# Shaping a minibinder against a Knr4/Smi1-like protein

Target, a bacterial Knr4/Smi1-like domain-containing protein: MSIQALFPRARLAPPATEQAIAAAEATLGVRFPAQLRRFYLECDGFREDRGNAKYLLSLAEPDSVGSLVATTRFYWEEWPGFFPELDFRPFVFFGFSGGDDVWAIDWSRGDRIIRYHHHLGAEYEVAGRDILEVWRADYAQ

Starting minibinder, 66 residues: MLTFEEAFEIMLEAYRNGIGVSFEAYLDLVGVKDKYSDAYFEAMMQYREDTFEHVRQVKKEKEENQ

Co-folded model of the target and the binder:
Amino acid sequence: MSIQALFPRARLAPPATEQAIAAAEATLGVRFPAQLRRFYLECDGFREDRGNAKYLLSLAEPDSVGSLVATTRFYWEEWPGFFPELDFRPFVFFGFSGGDDVWAIDWSRGDRIIRYHHHLGAEYEVAGRDILEVWRADYAQ
Amino acid sequence: MLTFEEAFEIMLEAYRNGIGVSFEAYLDLVGVKDKYSDAYFEAMMQYREDTFEHVRQVKKEKEENQ
């Protein structure tokens, strides 16, 4: 089922290219899980136009706070300076919601979908193993 | 109602004091309430930029004081 079918009110950016995906992977030293790669081949970012909205971070402009690369680097290299018990490597931060929630995928441990409340503590939640299932379930509430 | 610059200075001081500023508090400071508006999305992106800048600034200060 496509992203547009699951999120009919979403504004989708044009698809990422294979080169953009490969560049992000090379920059971060990671491999995108198949589900994340499929997401970007449909759209290089999206924003939901409803309450509790989800936003997909873009592969473009890797120095921008709206990018997957900058967000991932920030949580790997900068944020743990305030919370030294946190270790986010090798999580890939692909999305955010509500301003304070960031979403990542741990490609090294069975595609665990991570939800982190960035101002509330030093712990993260494992929300499931499929991005679209997790995001759909979150909207159902 | 505060400007973005005034809200940013309040956020920066709160982070230095270890309090932290949630996005909901940030929205109150800048006066944005409509979750379906472009202004809400713009505030969210600005909040993220301000947060990243604050963390980098504090990290730089720690390195200079070693």

The site combined a charged patch (target R11, R47 and D49), a largely nonpolar middle (target Y55, V65 and F96, beside the G98 to D100 loop) and an aromatic helical surface (target F74, W79 and F82, with acidic E78 among them). The binder laid its third helix across all of these, with further contacts from helix 2 and its loops.

Every structure and binding outcome here was computed, not measured. Each round made one or two swaps in the binder and was compared with the reference, the best design up to that point.

## Along helix 3 and its neighboring loop

Round 1 combined M44F and F52Q in helix 3 and was predicted to diminish binding sharply. Binder M44 had rested on target Y55, F96 and G99, and binder F52 on target V65, T71 and F74. The variant could not be placed reliably on the target. A rigid ring may have crowded the first site, or glutamine may have covered the second poorly, but the effects could not be separated.

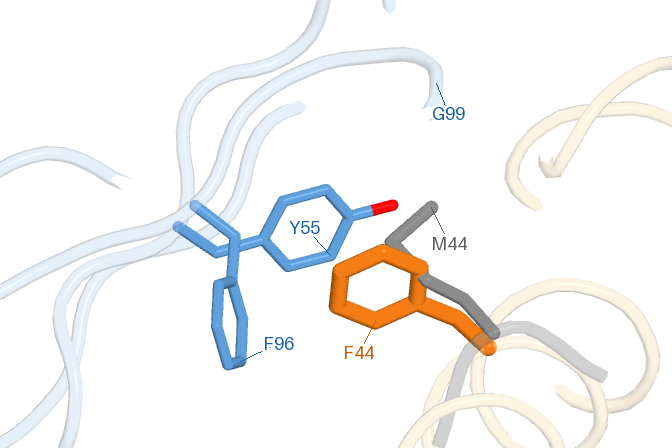
The M44F swap, with the old side chain in gray, the new one in orange and target Y55, F96 and G99 in blue. The close-ups each come from a single predicted structure, whose polar contacts are dashed; a bond that most other predictions lack is treated as absent in the text.

In round 2, H54L left predicted binding about the same and was not kept. The histidine, in helix 3, had only grazed target F82, and leucine found no lasting partner, which suggested a peripheral position. Elsewhere, binder Y15 reached target F82 while binder M45 left target V65.

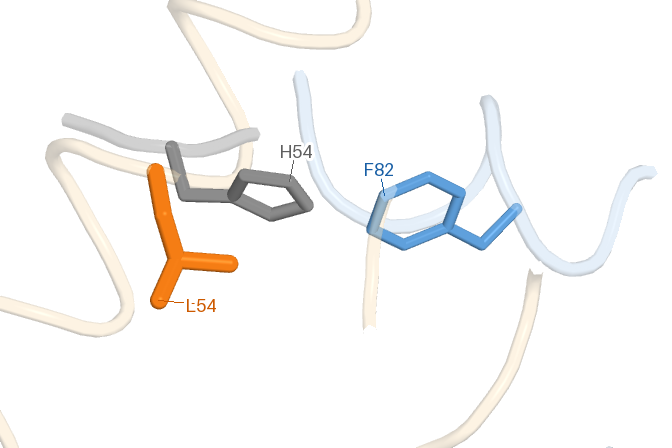
The H54L swap beside target F82.

Round 3 paired F52D with V55T, and predicted binding fell steeply. Binder V55 had nestled among target F74, E78, W79 and F82, a helical turn beyond binder F52. No dependable arrangement emerged for the variant. A short acid and a hydroxyl-bearing side chain plausibly suited this mostly nonpolar stretch poorly, since both are costly to strip of water.

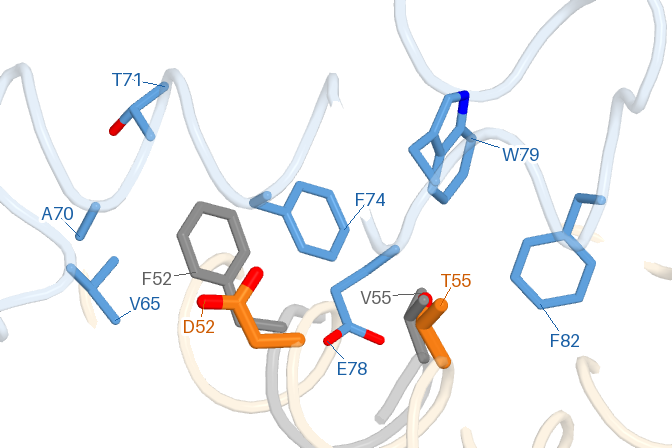
The F52D and V55T swaps facing target V65, T71, F74, E78, W79 and F82.

The swaps of round 4, R56L and K59R, were predicted to diminish binding. Near the end of helix 3, binder R56 had brushed target E78, while binder K59 had formed a salt bridge with it and a hydrogen bond to the backbone of target E77. The new contacts were too uncertain to read, leaving open whether the lost charge or the bulkier arginine mattered.

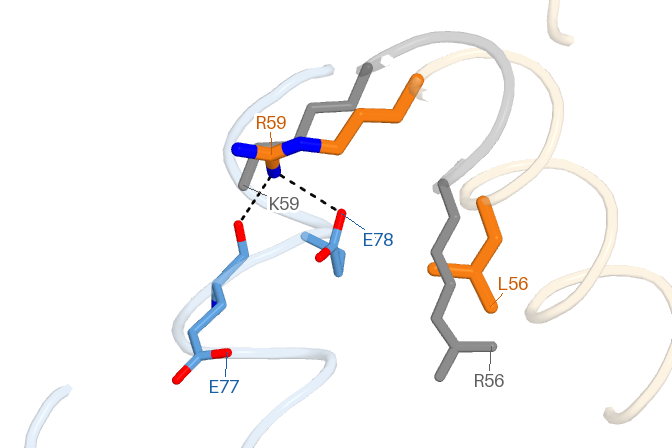
The R56L and K59R swaps near target E77 and E78.

Round 5 introduced Y36N and Y47K, with little net effect on predicted binding. In the loop before helix 3, asparagine kept the tyrosine's contacts with target D49 and R50 and added hydrogen bonds to the backbone of target R50 and G51. Within the helix, a lysine salt bridge to target D100 replaced the tyrosine's hydrogen bond to that residue and its packing on target G99. Losses may have offset these gains: binder S22 left target H119, binder F23 lost contacts with target G98 and D100, and binder D38 approached the like-charged target D49. Neither swap was kept.

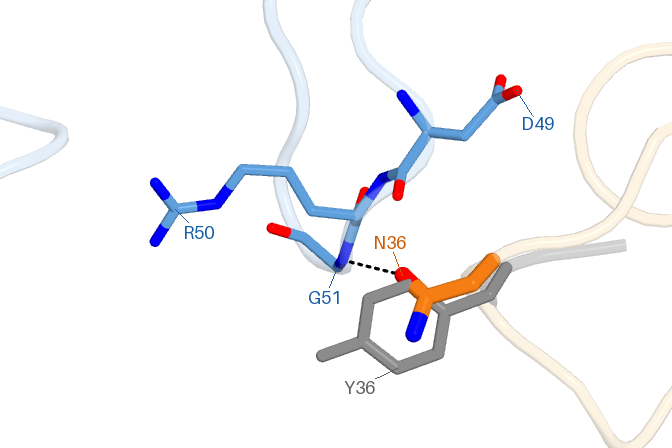
The Y36N swap beside target D49, R50 and G51.

In round 6, R48L alone was predicted to diminish binding greatly. From the middle of helix 3, the arginine had lain against target V65 and F96 while hydrogen bonding to target T71 and the V65 backbone. The variant had no trustworthy bound structure, but leucine's shorter reach and lack of a polar tip were likely handicaps.

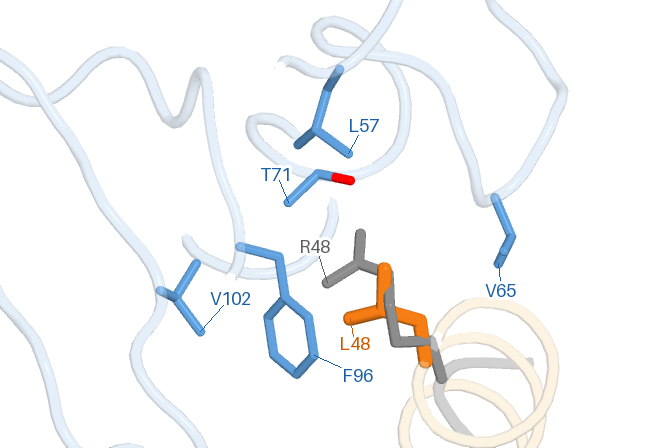
The R48L swap among target L57, V65, T71, F96 and V102.

Round 7 made the swap F52R, which was predicted to boost binding and gave a new reference. Arginine preserved the ring's packing on target V65 and F74, gave up target T71 and reached the backbone of target D63 with a hydrogen bond. Binder R56 also took over the salt bridge to target E78 from binder K59, while binder R48 and K59 lost their bonds to the backbone of target V65 and E77, respectively. A long stem with a polar tip may have offered what the shorter glutamine and aspartate could not, although neither had been tried alone.

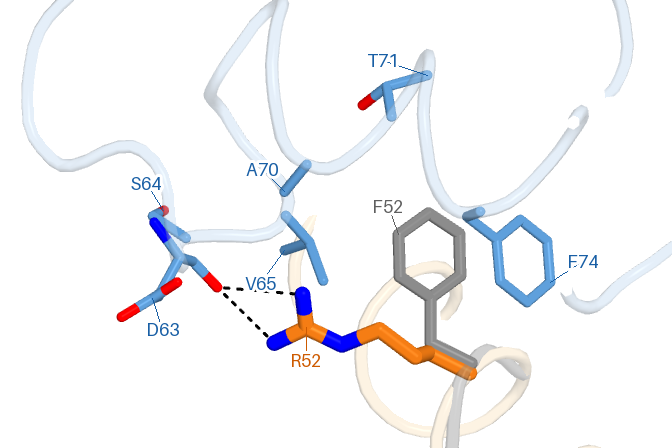
The F52R swap with target D63, S64, V65, A70, T71 and F74.

## The charged patch

In round 8, the loop swap K35E made no appreciable difference to predicted binding and was dropped. Lysine had touched target G51, and glutamate only skimmed target R50 and G51. Tolerance of a full charge reversal suggested that this side chain contributed little.

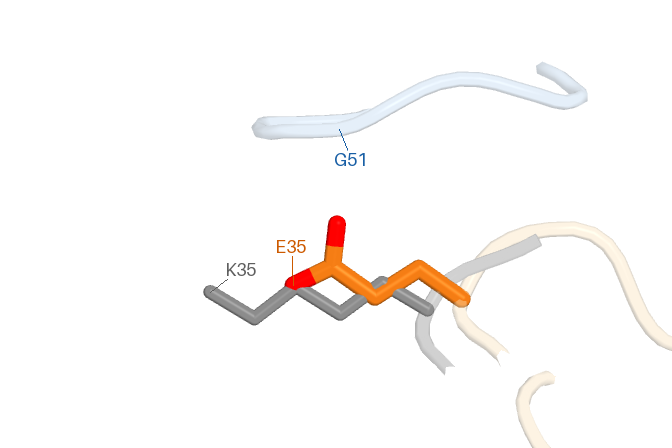
The K35E swap next to target G51.

Round 9 brought Y36E and F41Y together. The pair was predicted to boost binding, and both joined F52R in the reference. The loop tyrosine had leaned on target R50; glutamate kept that contact, added target D49 and formed a salt bridge with target R9. At binder position 41 in helix 3, either ring lay on target R47 and Y55. Binder R48 also gained a bond to the backbone of target D101, and binder M44 left target G99. The new charge pair was an attractive explanation, but neither swap was tested alone.

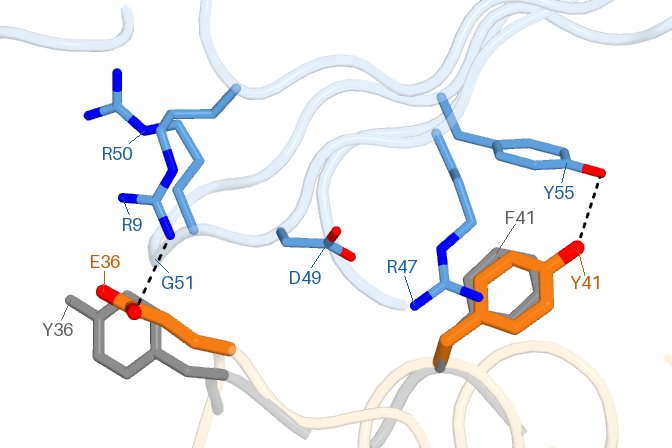
The Y36E and F41Y swaps with target R9, R47, D49, R50, G51 and Y55.

## The middle of the site and its flanks

M44I, in round 10, was predicted to diminish binding. The methionine had contacted target Y55 and G98, and isoleucine touched target F96 and G99 as well. However, nearby binder R48 traded its hydrogen bonds to the backbone of target G99 and D101 for bonds to target V65 and T71. The contacts did not clearly explain the loss, though a branched side chain may have fitted less comfortably than flexible methionine.

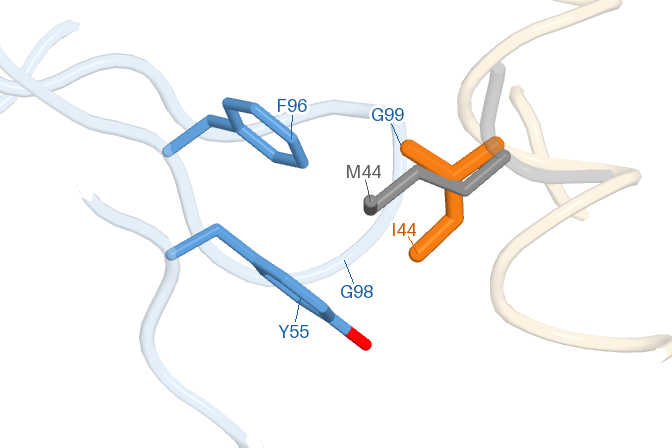
The M44I swap against target Y55, F96, G98 and G99.

Round 11 tried R56L by itself, and predicted binding dropped sharply. Leucine still touched target E78 but could not reproduce the arginine's salt bridge. Binder K59 resumed its own bridge to that glutamate, evidently without making up the difference. Position 56, marginal in the starting design, appeared to have become an important charge partner after F52R.

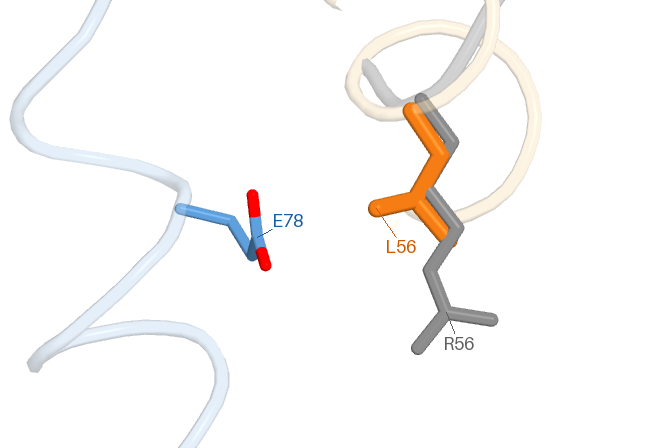
The R56L swap opposite target E78.

In round 12, F23Y in helix 2 was predicted to diminish binding severely. Phenylalanine had lain along target G98, G99 and D100, with its backbone hydrogen bonded to the aspartate. Tyrosine retained only the contact with target G99. Glycines let a ring approach the main chain closely, so even an added hydroxyl may have been enough to displace it.

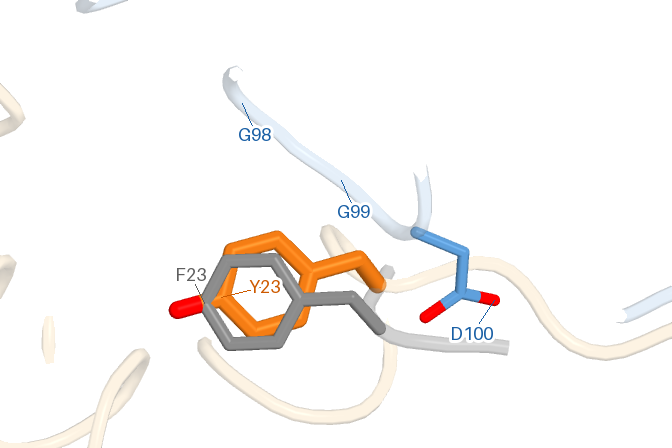
The F23Y swap along target G98, G99 and D100.

A large loss of predicted binding followed Y41Q in round 13. Glutamine touched target D49 and hydrogen bonded to target Y55, but the ring's packing on target R47 and Y55 disappeared. Binder D38 also lost its salt bridges to target R11 and R47, and binder E36 left target D49. An aromatic ring here probably helped hold the neighboring charged groups in register.

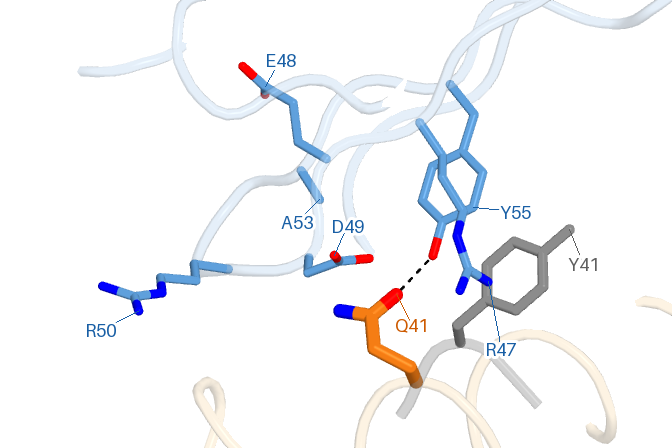
The Y41Q swap near target R47, D49, R50 and Y55.

Round 14 tested R48Y, which was predicted to diminish binding heavily. Tyrosine stayed on target F96 and reached target V102 and H118, the latter also contacted by binder Y47. Gone were the arginine's packing on target V65 and its hydrogen bonds to the backbone of target G99 and D101. As with leucine, nonpolar surface seemed a poor substitute for a long, flexible, charged side chain.

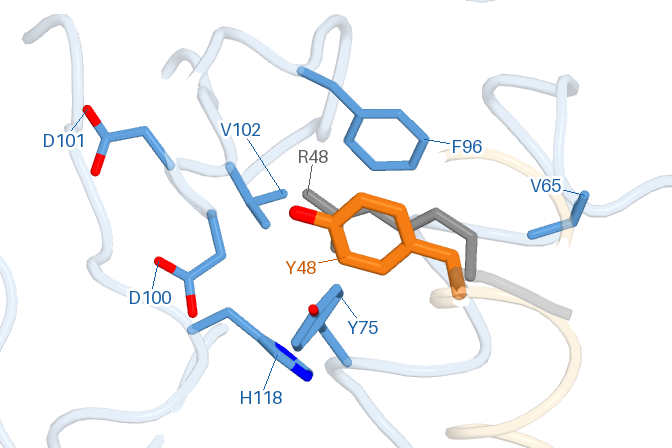
The R48Y swap among target V65, F96, D101, V102 and H118.

## The aromatic surface around target W79

In round 15, Y15F in helix 1 left predicted binding essentially unchanged, so the reference from round 9 stood. Both rings rested on target W79 and F82. Removing the hydroxyl cost a hydrogen bond to target H118, which apparently added little, perhaps because water could satisfy the same groups.

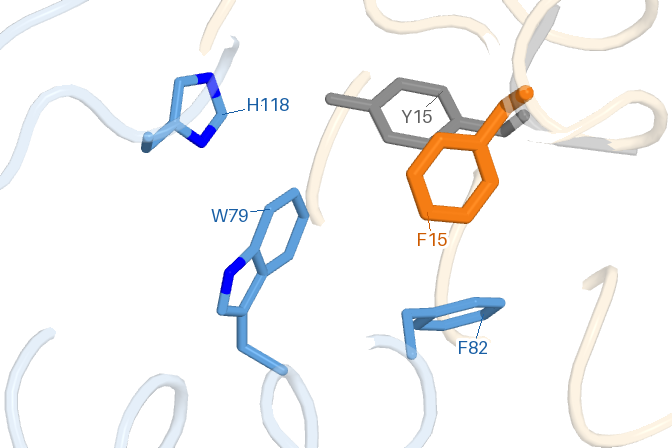
The Y15F swap beside target W79, F82 and H118.

Round 16 introduced G20V, which was predicted to boost binding and was carried into the reference. The glycine, in the loop between helices 1 and 2, had made no persistent contact. Valine reached target W79, F83 and H119, probably burying ring surfaces that had been left uncovered. Binder Y47 also settled on target H118, while binder R48 lost its bond to the backbone of target G99.

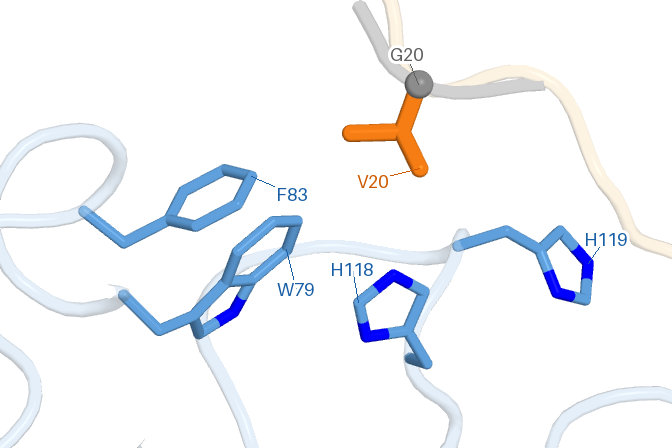
The G20V swap with target W79, F83, H118 and H119.

## On either side of target Y55

Together, M44V and R48V were predicted to diminish binding in round 17. Binder position 44 kept target Y55 but exchanged target F96 for G98, and position 48 kept target F96 but exchanged target V65 for G99. Despite some gains, including a hydrogen bond from binder R52 to target T71, binder V20 and S22 left target H119 and binder Y47 left target H118. The shorter side chains may have shifted how the binder sat, though neither could be blamed individually.

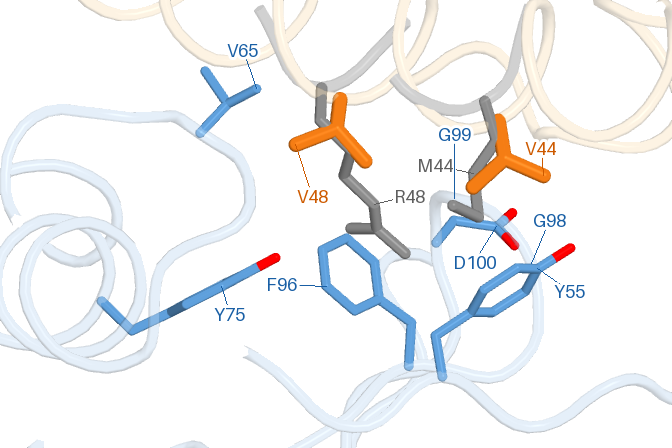
The M44V and R48V swaps near target Y55, V65, F96, G98 and G99.

Round 18 combined E36N with Y41F, and predicted binding declined. Asparagine lost the salt bridge to target R9 and only brushed the surrounding loop, whereas phenylalanine preserved the packing on target R47 and Y55. Binder D38 also moved close to the like-charged target D49. This agreed with round 9 in suggesting a role for the glutamate, without excluding one for the tyrosine hydroxyl.

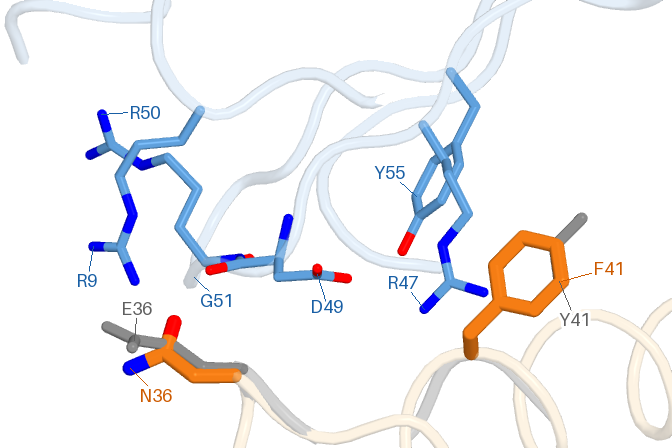
The E36N and Y41F swaps with target R9, R47, D49, R50, G51 and Y55.

## The whole interface

The best design was the reference from round 16, carrying G20V, Y36E, F41Y and F52R. It was predicted to bind far better than the starting design, with a confidently modelled interface.

Its sequence: MLTFEEAFEIMLEAYRNGIVVSFEAYLDLVGVKDKESDAYYEAMMQYREDTREHVRQVKKEKEENQ

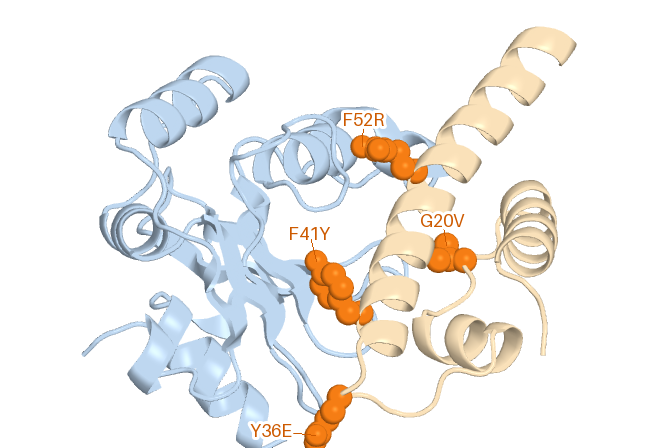
The final complex, with the target in pale blue, the binder in pale orange and the side chains that differ from the start as orange spheres.

The predictions favored a binder whose third helix met the target with a packed center and complementary charges at each end. At the charged patch, they favored acidic binder E36 and D38 facing target R9, R11 and R47, supported by an aromatic ring at position 41. In the center, they preferred flexible methionine at binder position 44 and long arginines at 48 and 52. Farther along, the best design kept nonpolar V55 among the target's aromatic rings and R56 paired with target E78. Outside that helix, the predictions favored phenylalanine at binder position 23 against the target's glycine loop, and valine at 20 against target W79 and F83.

They disfavored replacing binder R48 with leucine or tyrosine, removing the charge at 56 or the ring at 41, adding a hydroxyl at 23, and placing a branched side chain at 44. Shorter polar residues at 52 and 55 also fared poorly, although only in paired swaps. Binder positions 35 and 54, and the hydroxyl of binder Y15, tolerated the changes tried with little effect on predicted binding.